Interviewer: The target is a DUF6415 family natural product biosynthesis protein from an unclassified Streptomyces, possibly just one domain of it.

Target: MTATPRAPRPEPHQVEQWKPPLPAERLAHIARLMREVRPLDEILDDTGDVLGNQAPPESEFEKIADRLRGDLKRLVSIALAAENTDGQVAALVERAGALRSEDLPGDYRTALGYLRRMAGVTHDLLERLAETGTVKEVA

Starting minibinder: MSREEQREEFIRQLREIASQIVEAGGRGDDQKLKYALNKLLELKQKIKRAGQEEALELAEYFEDVFESYA

How does the binder sit?

Designer: Its three helices all reach the target. Ile21, Leu33, Leu37 and Leu41, from the first two, cover a hydrophobic strip formed by the target's Ile30, Leu33, Met34 and Val37. On the third, Tyr61, Phe62 and Phe66 gather around the target's Trp18, while Glu63 and Glu67 pair with its Arg38. All structures and outcomes here are computed predictions, untested by experiment.

Interviewer: What does the first trial, G25A, do?

Designer: Predicted binding is about the same. The binder's Gly25 only grazes the target, and alanine's methyl group rests against the target's Ile30. That contact brings no clear benefit, so the starting design remains the current lead.

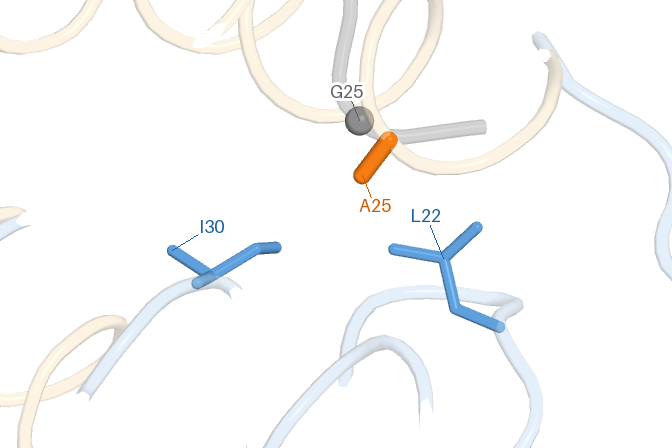
G25A near the target's Leu22 and Ile30, with the old side chain gray, the new one orange and target residues blue. Each close-up shows one of several predicted models, with close polar atoms joined by dashes; the discussion ignores those that don't recur across predictions.

Interviewer: And E63I, on the third helix?

Designer: That is expected to be a stronger binder, and it becomes the current lead. The binder's Glu63 forms a salt bridge with the target's Arg38 but also lies near its negative Glu42. Isoleucine keeps contact with Arg38 without that repulsion. The pose also shifts, and the binder's Lys44 trades the target's Glu42 for Asp41 and Asp45. Either effect could explain the gain.

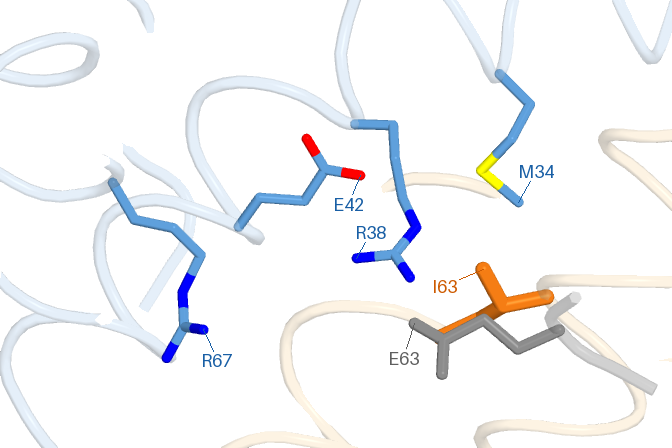
E63I with the target's Met34, Arg38, Glu42 and Arg67.

Interviewer: What about Q45R?

Designer: Predicted binding is stronger, so the change is carried forward. On the binder's second helix, Gln45 hydrogen-bonds to the target's Asp41 and Asp45. Arginine makes a salt bridge with Asp41 and still lies against the target's Leu44. A positive charge probably suits this acidic patch better than a neutral amide.

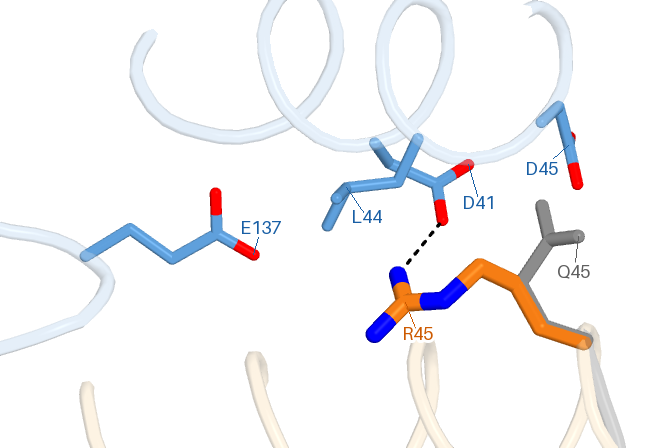
Q45R, with the old binder laid onto the new pose, beside the target's Asp41, Leu44 and Asp45.

Interviewer: How does L33R/K48F/E67M/S68P fare?

Designer: It is expected to be a far weaker binder and is dropped. The prediction cannot place it reliably, so I can reason only from the old contacts. The binder's Leu33 sits on the hydrophobic strip, an awkward place for arginine, and its Lys48 pairs with the target's Asp45 and Asp49, which phenylalanine cannot do. Proline may also disturb the third helix. No single change can be blamed.

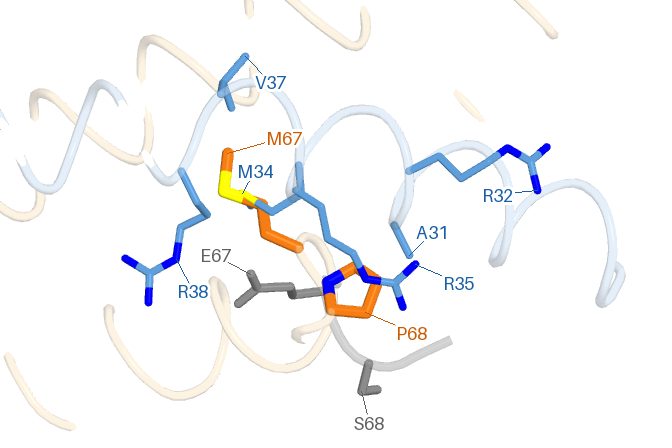
E67M/S68P, laid onto the earlier design's pose, near the target's Ala31, Met34, Arg35 and Arg38.

Interviewer: And K34E/L37A/N38E/R45Q?

Designer: Predicted binding is much weaker, and the current lead stays. The binder's Leu37 nestles against the target's Leu33 and Met34, which alanine hardly reaches. Returning to Gln45 gives up the salt bridge to the target's Asp41, and both new glutamates meet its nonpolar Val37. Several of these could contribute.

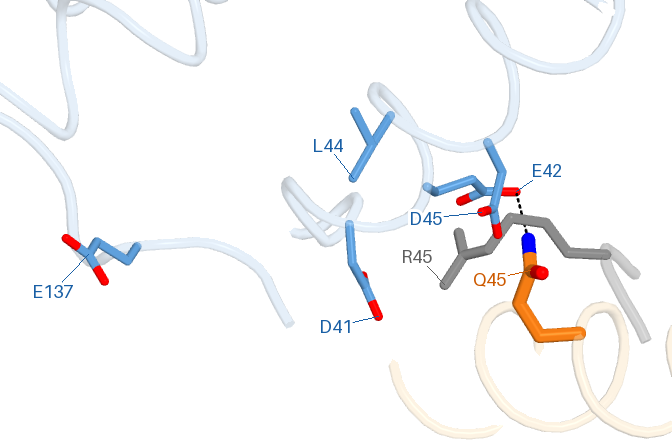
R45Q among the target's Asp41, Glu42, Leu44 and Asp45.

Interviewer: What happens with E67L alone?

Designer: Predicted binding is essentially unchanged, so it is not kept. Leucine loses the salt bridge from the binder's Glu67 to the target's Arg38, but still touches Met34 and Arg38 and preserves the backbone hydrogen bond to Arg35. The charge appears dispensable here.

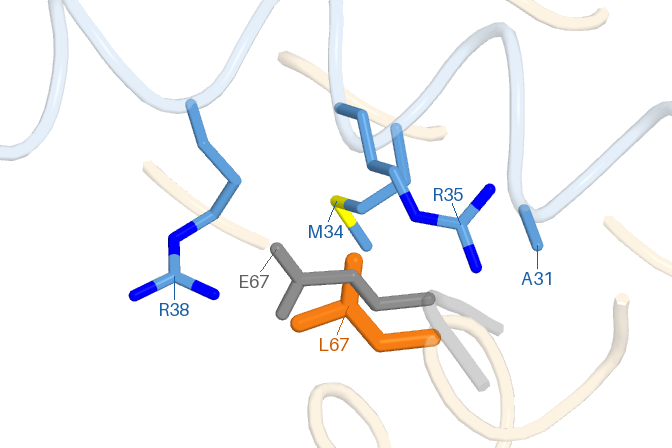
E67L beside the target's Met34, Arg35 and Arg38.

Interviewer: And the combination G25A/E67L?

Designer: Predicted binding stays level with the current lead, which remains in place. The binder's Ala25 touches the target's Ile30 and adds a backbone hydrogen bond to Arg26, while its Leu67 rests on the target's Met34. Two individually neutral changes are neutral together too.

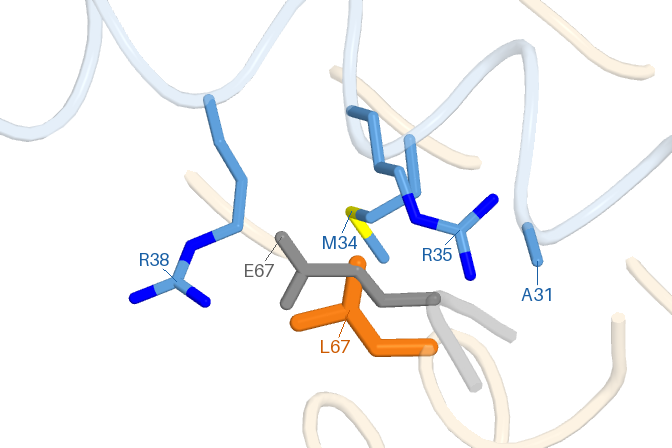
E67L facing the target's Ala31, Met34, Arg35 and Arg38.

Interviewer: What does L37I/N38E/F62L/E67R give?

Designer: A design expected to be a much weaker binder, so it is set aside. The binder's Arg67 gains a salt bridge to the target's Glu42, but puts a positive charge beside Arg38, where glutamate was attracted. The binder's Glu38 finds no lasting partner, and Leu62 offers the target's Trp18 a smaller, nonaromatic surface. Its Ile37 keeps leucine's contacts and adds the target's Val37, so I suspect the other changes more.

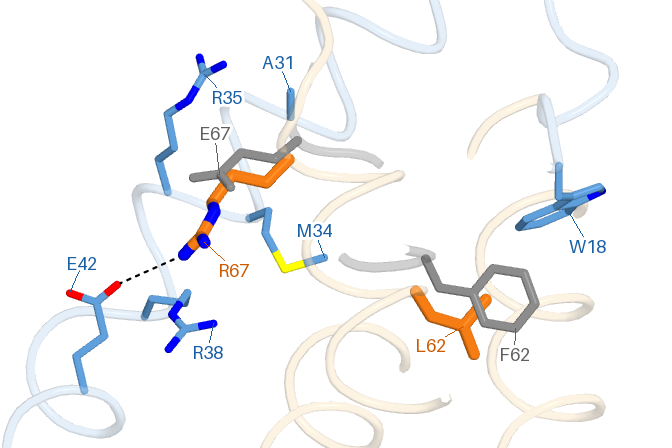
E67R/F62L with the target's Trp18, Arg38 and Glu42.

Interviewer: How about L41Y/I63F?

Designer: Predicted binding is weaker, and neither change is kept. The binder's Tyr41 reaches more of the target than leucine and hydrogen-bonds to the backbone of Met34. Meanwhile, position 63 moves from the target's Arg38 to Met34, and the binder's Lys44 switches from the target's Asp41 to Glu42. Two large rings near one methionine may be too much, though the contacts don't settle it.

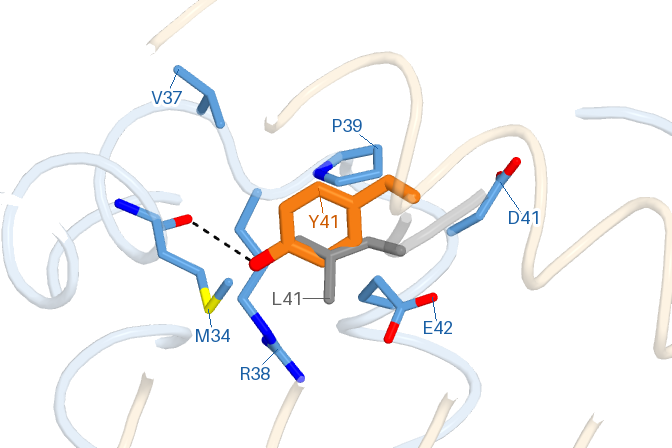
L41Y near the target's Met34, Val37, Arg38 and Asp41.

Interviewer: And N38I?

Designer: It makes little difference to predicted binding and is left out. The binder's Asn38 only brushes the target's Val37, whereas isoleucine sits against both Val37 and Val138. The chemistry matches, but the added contact does not yield a gain.

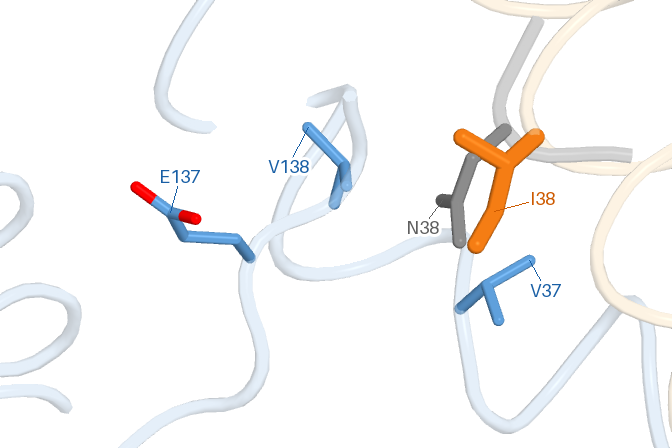
N38I with the target's Val37, Glu137 and Val138.

Interviewer: What comes of L37I/L41Y?

Designer: This pair is expected to make a stronger binder and becomes the current lead. The binder's Ile37 adds the target's Val37 to its contacts with Leu33 and Met34. Its Tyr41 retains leucine's partners, adds the target's Arg38 and hydrogen-bonds to the Met34 backbone. Each change has appeared in a variant with weaker predicted binding, so the accompanying changes seem to matter, and neither gets sole credit.

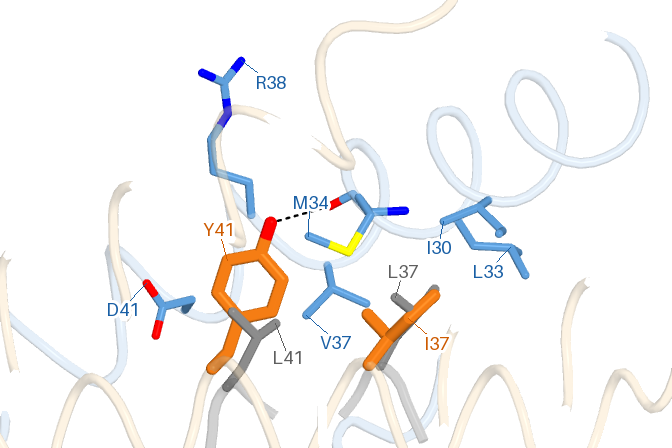
L41Y/L37I against the target's Leu33, Met34, Val37 and Arg38.

Interviewer: What about A18I/L33Q/K48A/Y61F?

Designer: Predicted binding is far weaker, with no dependable docking position, and the variant is discarded. Glutamine puts a polar group on the hydrophobic strip, and alanine removes the salt bridges from the binder's Lys48. Its Ile18 adds bulk near the target's Trp18, while phenylalanine lacks the hydroxyl that can bond to that residue's backbone. Both unplaceable variants so far replace the binder's Leu33 and Lys48, which is suggestive but isolates neither.

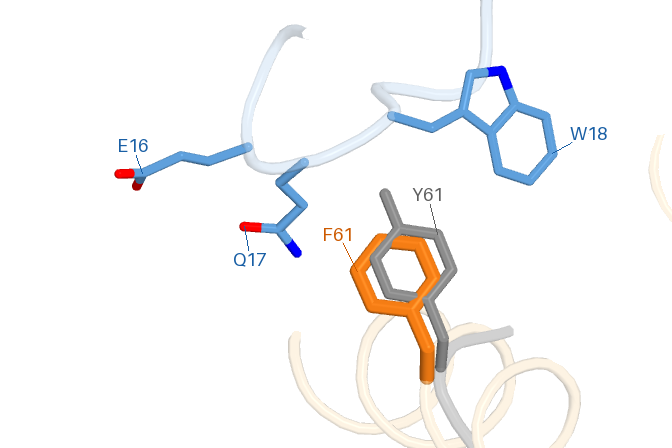
Y61F, laid onto the earlier design's pose, beside the target's Glu16, Gln17 and Trp18.

Interviewer: And N38I/E42K/I47A/F66L?

Designer: Predicted binding is stronger, making this the current lead. The binder's Lys42 reaches the target's Ala139, where glutamate had no stable contact, and its Arg45 gains a hydrogen bond to the backbone of the target's Val138. The binder's Ile38 touches that valine, as asparagine did, and position 47 stays off the interface. Its Leu66 keeps the target's Trp18, Ile30 and Met34 but loses Pro20. A better hold on the target's tail may explain the gain.

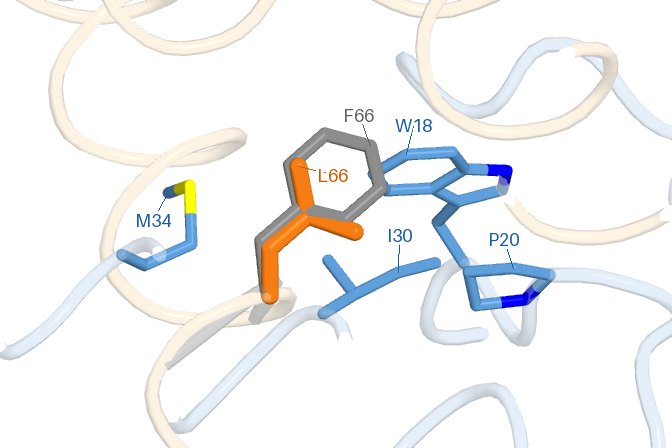
F66L among the target's Trp18, Pro20, Ile30 and Met34.

Interviewer: How does Q31E/K34L/Y61H/E67L do?

Designer: It is expected to be a stronger binder, and all four changes are carried forward. The binder's position 34 moves from the target's Leu33 to its Lys136, plausibly an easier neighbor for leucine than for another lysine. The binder's Leu67 trades a salt bridge for packing along the target's Met34, Arg35 and Arg38, although that change alone was neutral earlier. Its His61 gives up tyrosine's hydrogen bond to the target's Trp18, and position 31 has no regular contact either way. The credit cannot be divided.

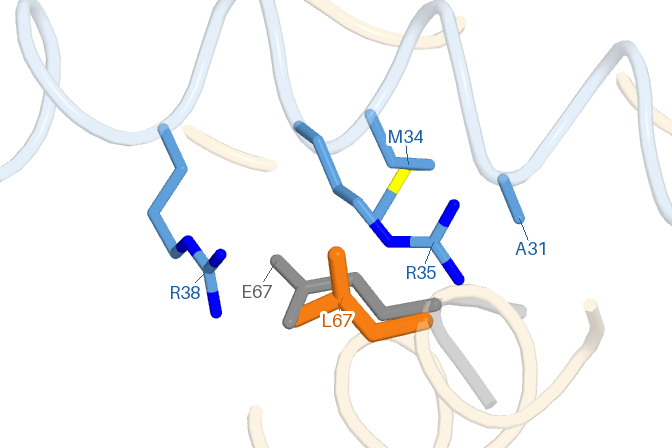
E67L alongside the target's Met34, Arg35 and Arg38.

Interviewer: And I38Y/Y41L/H61Y/L67E?

Designer: Predicted binding is far weaker, so the current lead stands. The binder's Tyr38 and Tyr61 hydrogen-bond to the target's backbone at Glu137 and Trp18, and its Glu67 regains the salt bridge to the target's Arg38. But the binder's Leu41 touches only the target's Asp41, losing Met34, Val37 and Arg38, and its Ile37 slips off the target's Leu33 and Val37. The new polar bonds apparently cannot make up for loosened central packing.

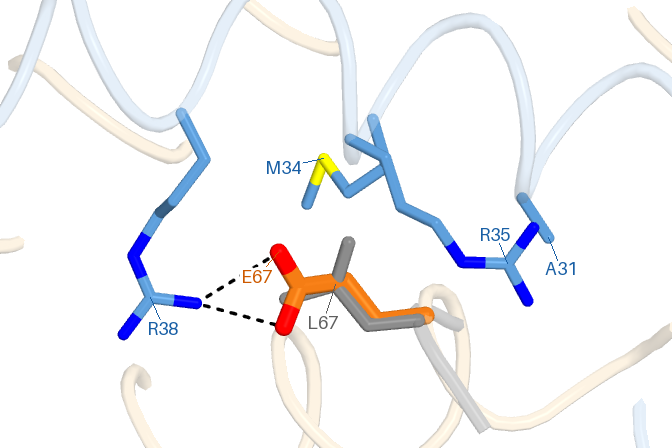
L67E with the target's Met34, Arg35 and Arg38.

Interviewer: What does A70K do?

Designer: Predicted binding hardly moves, and alanine stays. This is the binder's terminal residue, and either side chain only skims the target's Ala28 and Arg35.

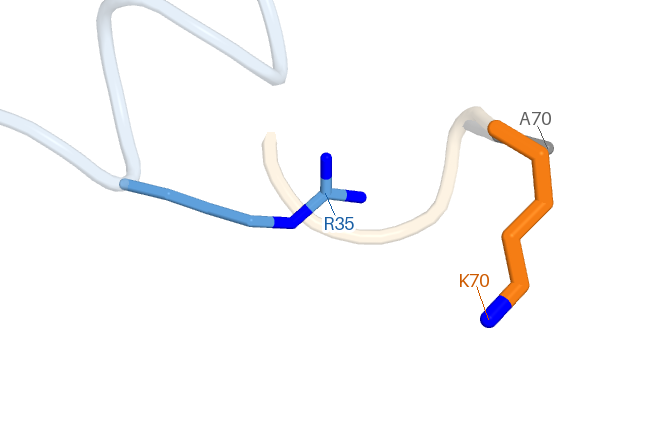
A70K near the target's Arg35.

Interviewer: And H61Y/L66F?

Designer: It is expected to bind about as well as the current lead and is not adopted. The binder's Tyr61 restores the hydrogen bond to the backbone of the target's Trp18, while its Phe66 meets the same target residues as leucine: Trp18, Ile30 and Met34. Either pairing seems acceptable.

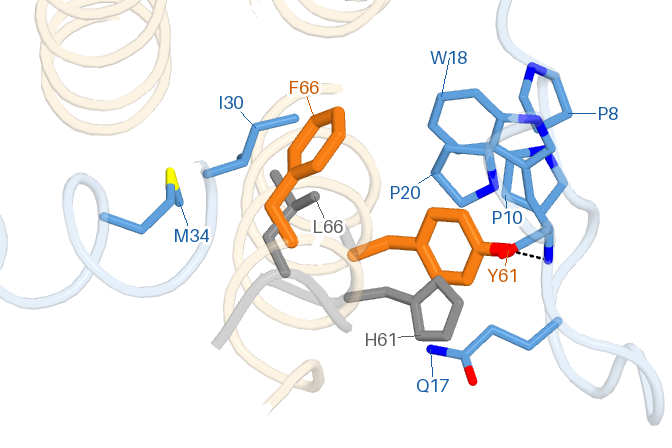
L66F/H61Y around the target's Gln17, Trp18, Ile30 and Met34.

Interviewer: Which design is best overall?

Designer: The one completed by Q31E/K34L/Y61H/E67L, which also carries E63I, Q45R, L37I/L41Y and N38I/E42K/I47A/F66L. Its interface is modelled with confidence, and its predicted binding is far stronger than the starting design's.

Final design: MSREEQREEFIRQLREIASQIVEAGGRGDDEKLLYAIIKLYKLKRKAKRAGQEEALELAEHFIDVLLSYA

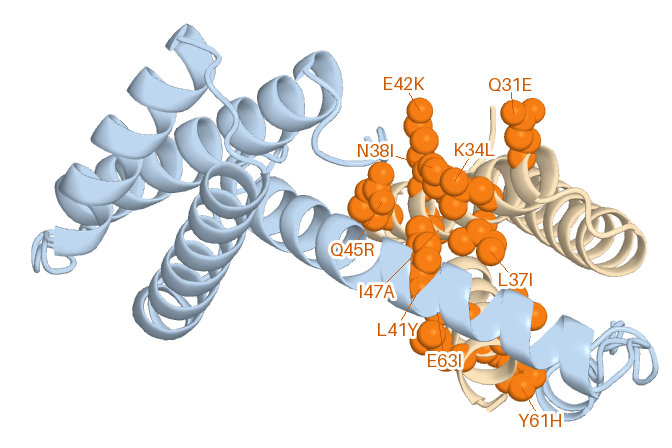
The final complex, with the target pale blue, the binder pale orange and side chains that differ from the start as orange spheres.

Interviewer: So what does this target want from a binder?

Designer: The predictions favor a hydrophobic center with positive charge beside it. The binder's Ile21, Leu33, Ile37 and Tyr41 cover the target's strip from Ile30 to Val37, with the tyrosine also bonding to the backbone. Its Phe62, Val65 and leucine or phenylalanine at 66 surround the target's Trp18. Its Lys44, Arg45, Lys48 and Arg49 face the target's Asp41, Asp45 and Asp49, while Leu34, Ile38 and Lys42 meet the target's tail. The best single-change evidence supports arginine at binder position 45 and isoleucine in place of glutamate at 63. Position 67 accepts leucine or glutamate, and the changes at 25 and 70 matter little.

The cautions come from combined changes, so they are less certain. In the binder, the predictions favor avoiding polar residues at 33, loss of the lysine at 48, alanine at 37, glutamate at 38, arginine or proline toward the end of the third helix, and large rings at both 41 and 63. Extra hydrogen bonds appear to be a poor trade for central packing.